Engineer: The target is the bacillibactin transport regulator from Eubacteriales: MQITPAYLSSLFKKCRDQNISNFITDVRIDAACQLLKNTALSLKIISTQVGYSNQYYFSACFKKKTGMTPSAYREQLS
The starting nanobody, numbered sequentially like the target, is: QVQLQESGGGLVQPGGSLRLSCAASGSIFSISRMGWYRQAPGKQREQVATILSGGSTLYADSVKGRFTISRDNAKNTVYLQMNSLKPEDTAVYYCNALSRSGYYDDEDSWGQGTQVTVSS

Analyst: All structures and binding effects here are computational predictions, not experimental measurements.

Engineer: Assume R to Y at position 100, in the binder's CDR3, is introduced. The starting nanobody has no reliable bound position, so the arginine's contacts are unknown. Is binding predicted to drop?

Analyst: No, it's predicted to stay about level. The tyrosine rests against target N22, but exchanging one large side chain for another brings no apparent benefit. The starting sequence remains the template, the design on which further substitutions are made.

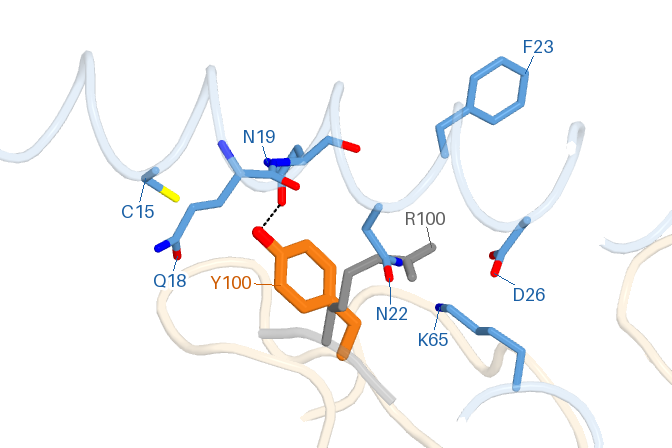
R to Y at position 100 is shown with the old side chain gray, the new one orange, and target residues, including N19, N22 and D26, blue. Dashes in these pictures mark polar contacts in a single prediction; the text goes by what most predictions agree on, which may be fewer bonds.

Engineer: Determine whether binding rises after Y to Q at position 59, in CDR2, together with R to S at position 100. Neither old residue has contacts that can be assigned.

Analyst: Yes, predicted binding rises, and this design becomes the template. Q59 only grazes target Q76, and S100 only grazes target N19 and N22. Such light contacts explain little, though removing bulk may let the nanobody settle. This design alone cannot separate the two substitutions.

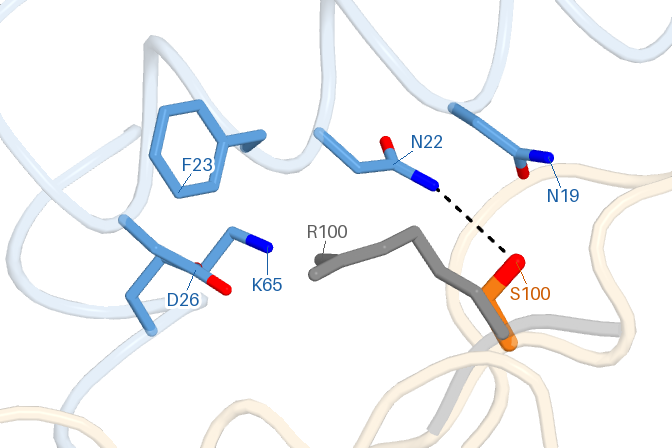
R to S at position 100 is shown near target N19, N22, F23, D26 and K65.

Engineer: Does going back from S to R at position 100, where serine brushes target N19 and N22, weaken binding?

Analyst: Yes, it's predicted to, so the template keeps serine. Arginine packs against both asparagines and hydrogen bonds to N19, yet fares worse. Since tyrosine does no better than arginine in the starting sequence, a small side chain probably suits this position.

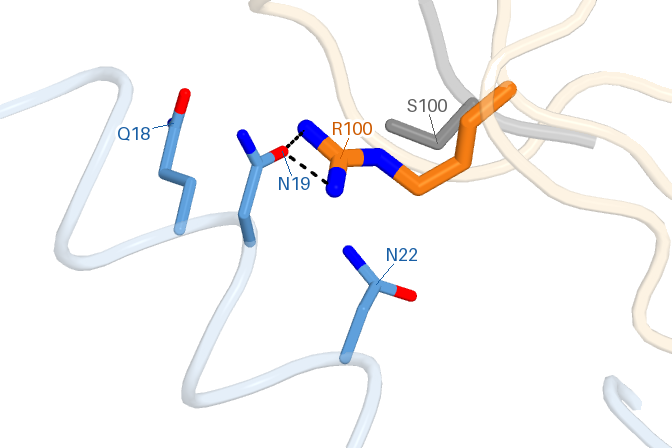
S to R at position 100 is shown beside target Q18, N19 and N22.

Engineer: Assume T to F at position 50, in CDR2, is introduced. The threonine hardly reaches target T66. Is binding predicted to drop?

Analyst: No, it's predicted to rise sharply, and F50 joins the template. The ring lies against target T66, M68 and Y73, probably covering a largely nonpolar patch that threonine is too short to fill. The backbones of binder S56 and T57 gain hydrogen bonds to target D30 and Y73, respectively. Binder L58 also reaches target Q76, while binder Q47 leaves target G67.

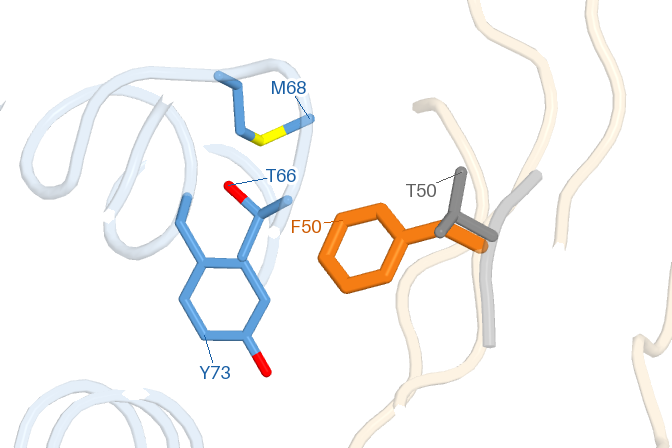
T to F at position 50 is shown with target T66, M68 and Y73.

Engineer: Determine whether binding rises after S to G at position 30, in CDR1, and L to M at position 58, in CDR2. The serine skims target N22, and the leucine sits against target M68, Y73, Q76 and L77.

Analyst: No, it stays roughly flat in the prediction, and the template is unchanged. G30 has no lasting contact, while M58 keeps all of leucine's partners except L77, suggesting that a flexible nonpolar chain can stand in. Elsewhere, binder F29 and R33 lose contacts with target N19 and K64, while binder D106 escapes the like charge of target D26 and meets target K64.

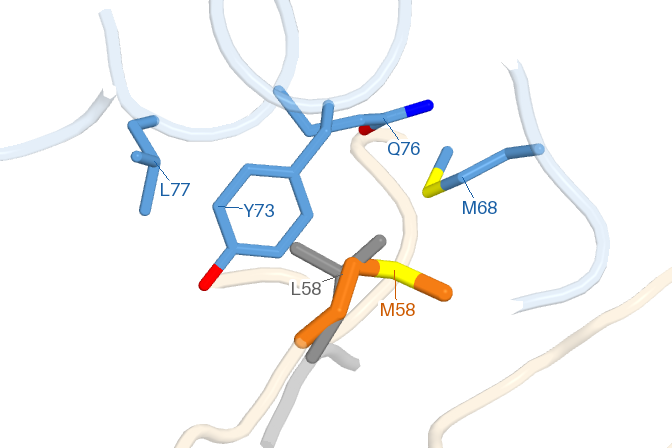
L to M at position 58 is shown among target M68, Y73, Q76 and L77.

Engineer: Does F to P at position 50 weaken binding? The phenylalanine covers target T66, M68 and Y73.

Analyst: Yes, predicted binding is far weaker, so F50 stays. Proline touches only M68. Like threonine, it seems too small to span the patch, and its constrained backbone may also distort the binder's strand.

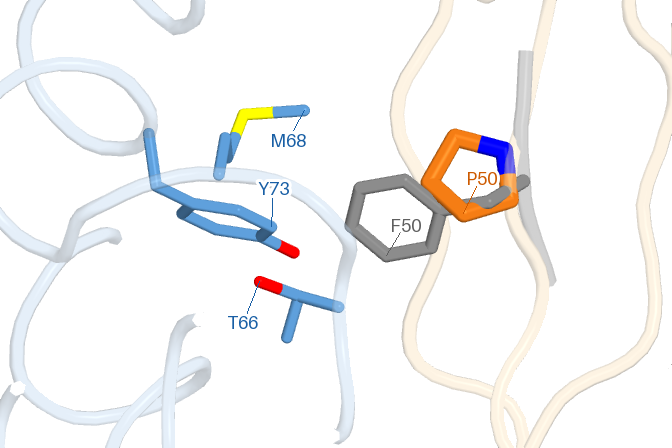
F to P at position 50 is shown with target T66, M68 and Y73.

Engineer: Assume G to N at position 54, in CDR2, is introduced. The glycine makes only glancing contact with target D30. Is binding predicted to drop?

Analyst: Yes, it's predicted to drop steeply, and the template keeps glycine. This design has no dependable bound arrangement, so there are no contacts to explain the loss. The turn may need glycine's backbone freedom, or may lack room for a side chain.

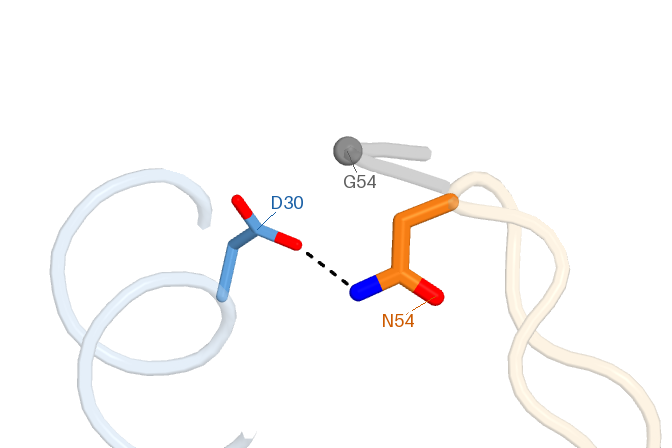
G to N at position 54 is shown beside target D30.

Engineer: Determine whether binding rises after L to I at position 58, where leucine contacts target M68, Y73, Q76 and L77.

Analyst: No, computed binding falls a long way, and L58 stays. Isoleucine keeps M68 and Y73 but trades Q76 and L77 for target T66, and binder F50 loses its packing on T66, M68 and Y73. Unlike leucine and methionine, isoleucine branches right beside the backbone, which may crowd the neighbouring ring off its patch.

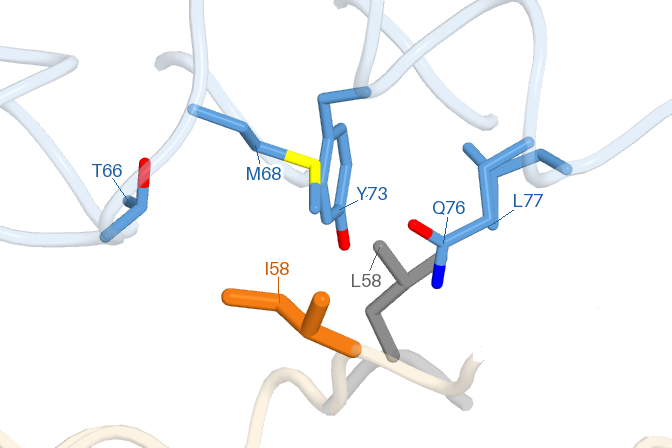
L to I at position 58 is shown with target T66, M68, Y73, Q76 and L77.

Engineer: Does S to G at position 32, in CDR1, with S to P at position 56, in CDR2, weaken binding? S32 hydrogen bonds to target D26 and K65. S56 hydrogen bonds to target D30 and Q34 and rests on C33.

Analyst: Yes, by a large predicted margin, so neither is kept. G32 merely brushes D26. P56 lies against D30 and C33 without hydrogen bonds, having neither a hydroxyl nor a backbone NH. Binder G54 gains a backbone bond to target D30, apparently too little compensation. Either substitution, or both, could be responsible.

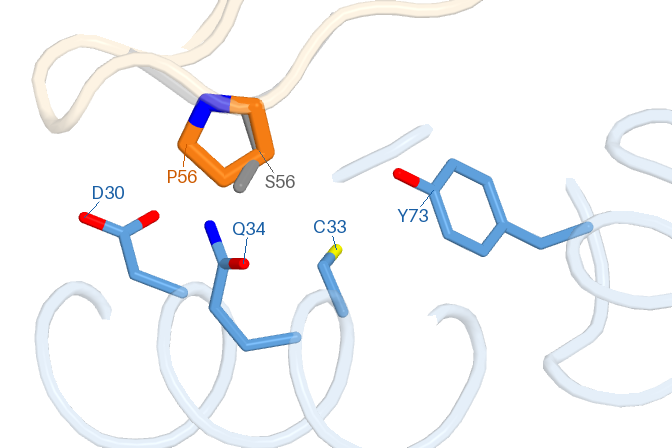
S to P at position 56 is shown near target D30, C33, Q34 and Y73.

Engineer: Assume L to T at position 52, in CDR2, is introduced. The leucine leans on target T66. Is binding predicted to drop?

Analyst: Yes, it's predicted to drop heavily, and L52 stays. Threonine hydrogen bonds to target D30, while binder S56 loses its backbone bond to that residue. Other contacts shift too, including a new salt bridge from binder D106 to target K64. The gains probably cannot replace the nonpolar cover on T66 and the original bond to D30.

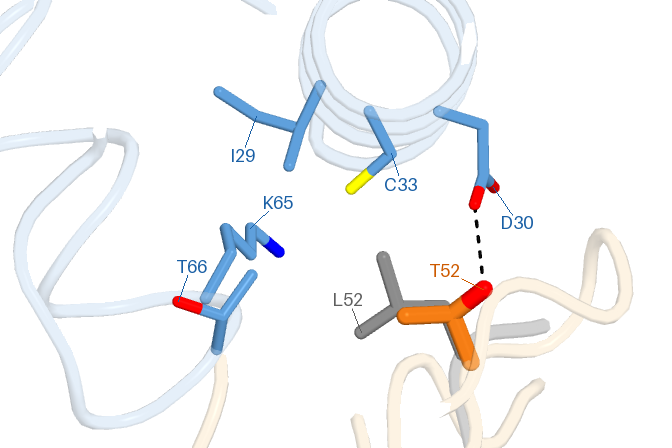
L to T at position 52 is shown with target I29, D30, C33, K65 and T66.

Engineer: Determine whether binding rises after L to K at position 98, in CDR3. The leucine lies along target K65.

Analyst: No, it's predicted to fall sharply, so the template keeps leucine. The nanobody no longer takes up a well-defined position. A plausible cause is repulsion from placing a positive charge beside target K64 and K65.

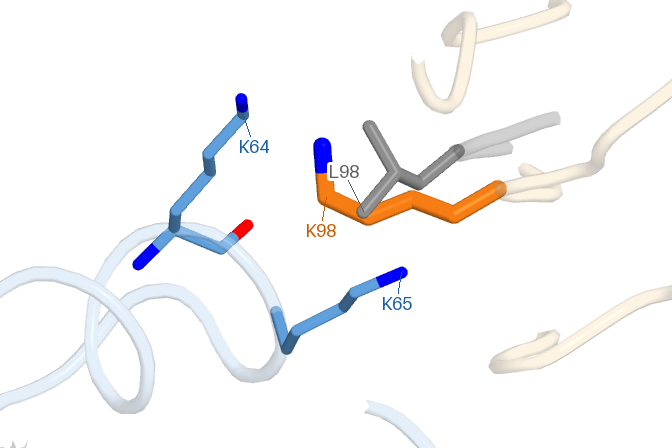
L to K at position 98 is shown beside target K64 and K65.

Engineer: Does D to E at position 106, in CDR3, weaken binding? The aspartate hydrogen bonds to target N22 and forms a salt bridge with target K65, close to the negative charge of target D26.

Analyst: No, it's predicted to strengthen it, and E106 enters the template. Glutamate keeps the bridge, now packs against N22, and remains near D26. Binder G102 gains a backbone hydrogen bond to target N19, and binder D105 a salt bridge to target K64. The extra reach may let the loop sit more favorably while still holding K65.

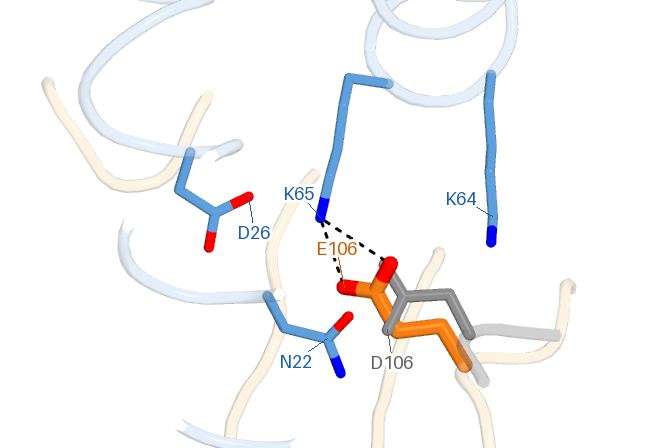
D to E at position 106 is shown with target N22, D26, K64 and K65.

Engineer: Assume Q to Y at position 59 and L to F at position 98 are introduced. The glutamine now has no lasting target contact, and the leucine touches target K64 and K65. Is binding predicted to drop?

Analyst: No, it's predicted to stay about level, and neither is carried forward. Y59 makes a backbone hydrogen bond to target Q76, and F98 retains only K64. Binder G54 and G55 gain backbone bonds to target D30, while binder R33 and Q47 lose bonds to the target backbone and binder F50 leaves target M68. These gains and losses may cancel.

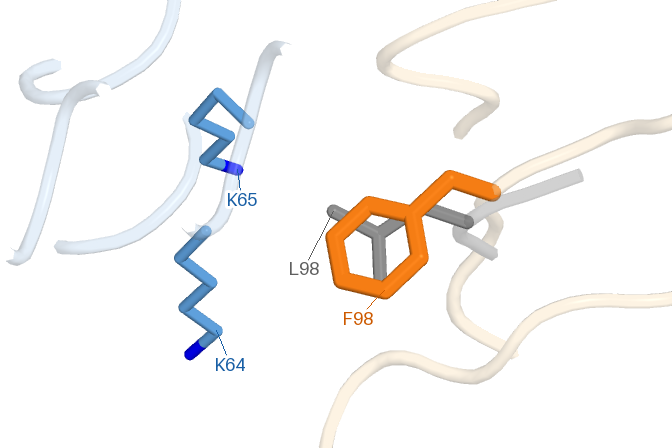
L to F at position 98 is shown beside target K64 and K65.

Engineer: Determine whether binding rises after Y to Q at position 104, in CDR3, where the tyrosine only skims target Q18.

Analyst: No, modelled binding stays about flat, and the template stands. Glutamine touches Q18 just as lightly, suggesting a peripheral position. The salt bridge between binder D105 and target K64 disappears without an evident penalty.

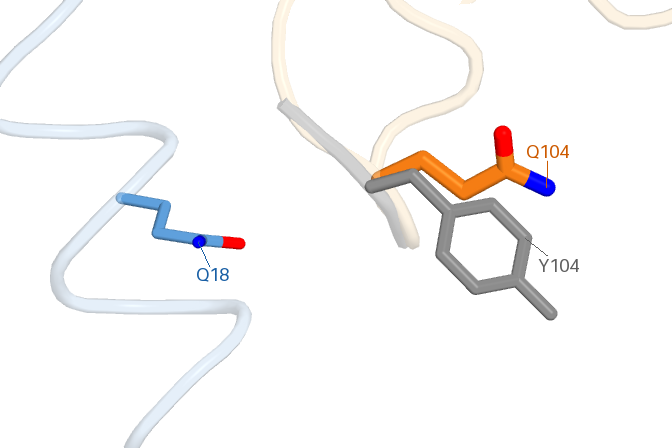
Y to Q at position 104 is shown near target Q18.

Engineer: Does Y to F at position 103 weaken binding? This CDR3 tyrosine has faint contact with target C15 and Q18.

Analyst: No, predicted binding looks essentially unaffected, and the template keeps tyrosine. Phenylalanine settles against C15, and the missing hydroxyl seems to matter little.

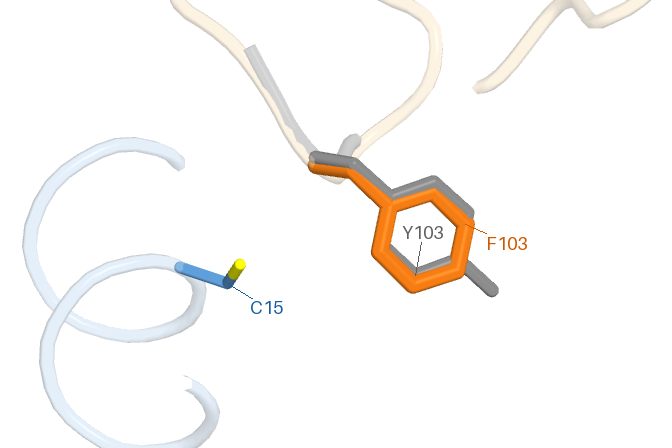
Y to F at position 103 is shown beside target C15.

Engineer: Assume D to S at position 105, in CDR3, is introduced. The aspartate forms a salt bridge with target K64. Is binding predicted to drop?

Analyst: Yes, it's predicted to drop, so D105 stays. Serine makes no persistent contact with the target. Because the design with binder Q104 loses the same bridge without penalty, a negative charge near the target's lysines may matter more than that exact pairing.

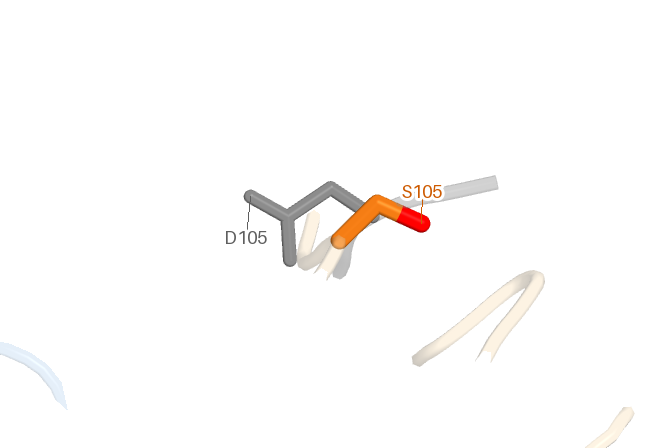
D to S at position 105 is shown with the old binder laid onto the new pose and no target residue near enough to draw.

Engineer: Determine whether binding rises after R to K at position 33, in CDR1, with S to V at position 56. The arginine hydrogen bonds to the backbone of target K64 and K65. The serine bonds to target D30 and Q34 and touches C33.

Analyst: No, it falls steeply in the prediction, and both are discarded. K33 rests on target T66, and V56 on target D30 and C33, without those hydrogen bonds. Binder T57 and G102 also lose their backbone bonds to the target. Lysine lacks arginine's spread of donors and valine lacks a hydroxyl, so both may contribute, but neither is isolated.

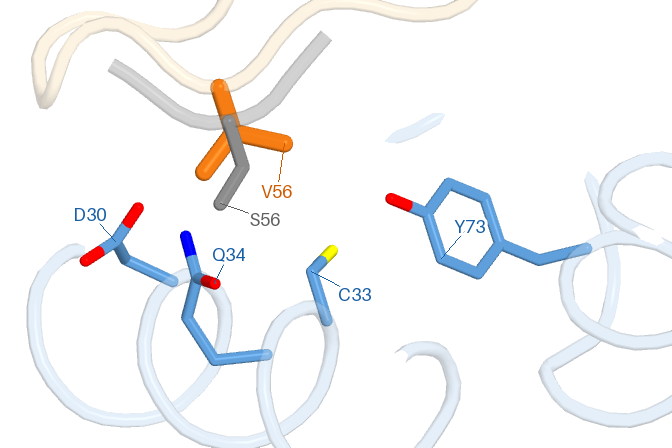
S to V at position 56 is shown near target D30, C33, Q34 and Y73.

Engineer: Does F to L at position 50, with G to E at position 102 in CDR3, weaken binding? The ring spans target T66, M68 and Y73, and the glycine's backbone bonds to target N19.

Analyst: Yes, binding is expected to be much weaker, so the template is unchanged. L50 reaches only T66, and E102 loses the N19 bond and just grazes target C15. Binder L58 and D61 lose hold of target Q76, although binder Q59 gains a backbone bond to it. The result fits a need for a broad ring at position 50, but the glutamate may share the blame.

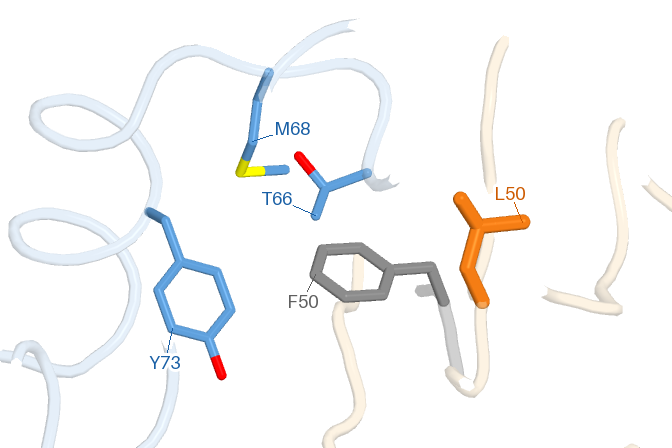
F to L at position 50 is shown with target T66, M68 and Y73.

Engineer: Which design is best overall?

Analyst: The one combining T to F at position 50, Y to Q at position 59, R to S at position 100 and D to E at position 106. It is predicted to bind far better than the start, with a well-defined interface. Its sequence is: QVQLQESGGGLVQPGGSLRLSCAASGSIFSISRMGWYRQAPGKQREQVAFILSGGSTLQADSVKGRFTISRDNAKNTVYLQMNSLKPEDTAVYYCNALSSSGYYDEEDSWGQGTQVTVSS

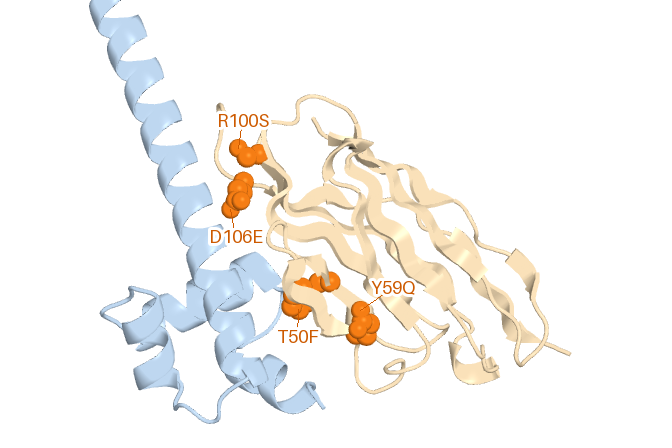
The whole final complex is shown with the target pale blue, the binder pale orange, and side chains that differ from the start as orange spheres.

Engineer: What does this target want from a binder?

Analyst: The predictions favor nonpolar cover over target T66, M68 and Y73, extending to Q76 and L77. The binder supplies it with phenylalanine at 50, leucine at 52 and leucine at 58, where methionine also seems tolerated. In the binder's framework, Q47 bonds to target T66, while D61 and the binder's own K64 hold target Q76.

Around that patch, they favor keeping the binder's hydrogen bonding side chains: serine at 56 for target D30 and Q34, serine at 32 for target D26 and K65, and arginine at 33 for the backbone of target K64 and K65. The evidence for these comes only from paired substitutions. Near those target lysines, they favor a binder with a nonpolar residue at 98, aspartate at 105 and glutamate at 106. Binder positions 54 and 100 do best small, as glycine and serine.

They argue against shrinking the binder's ring at 50, threonine at 52, asparagine at 54, branching beside the backbone at 58, positive charge at 98 or 100, and removing the negative charge at 105. A substitution that looks conservative, or adds a hydrogen bond, can still lower predicted binding, so its effect on neighbouring contacts deserves as much attention as its own.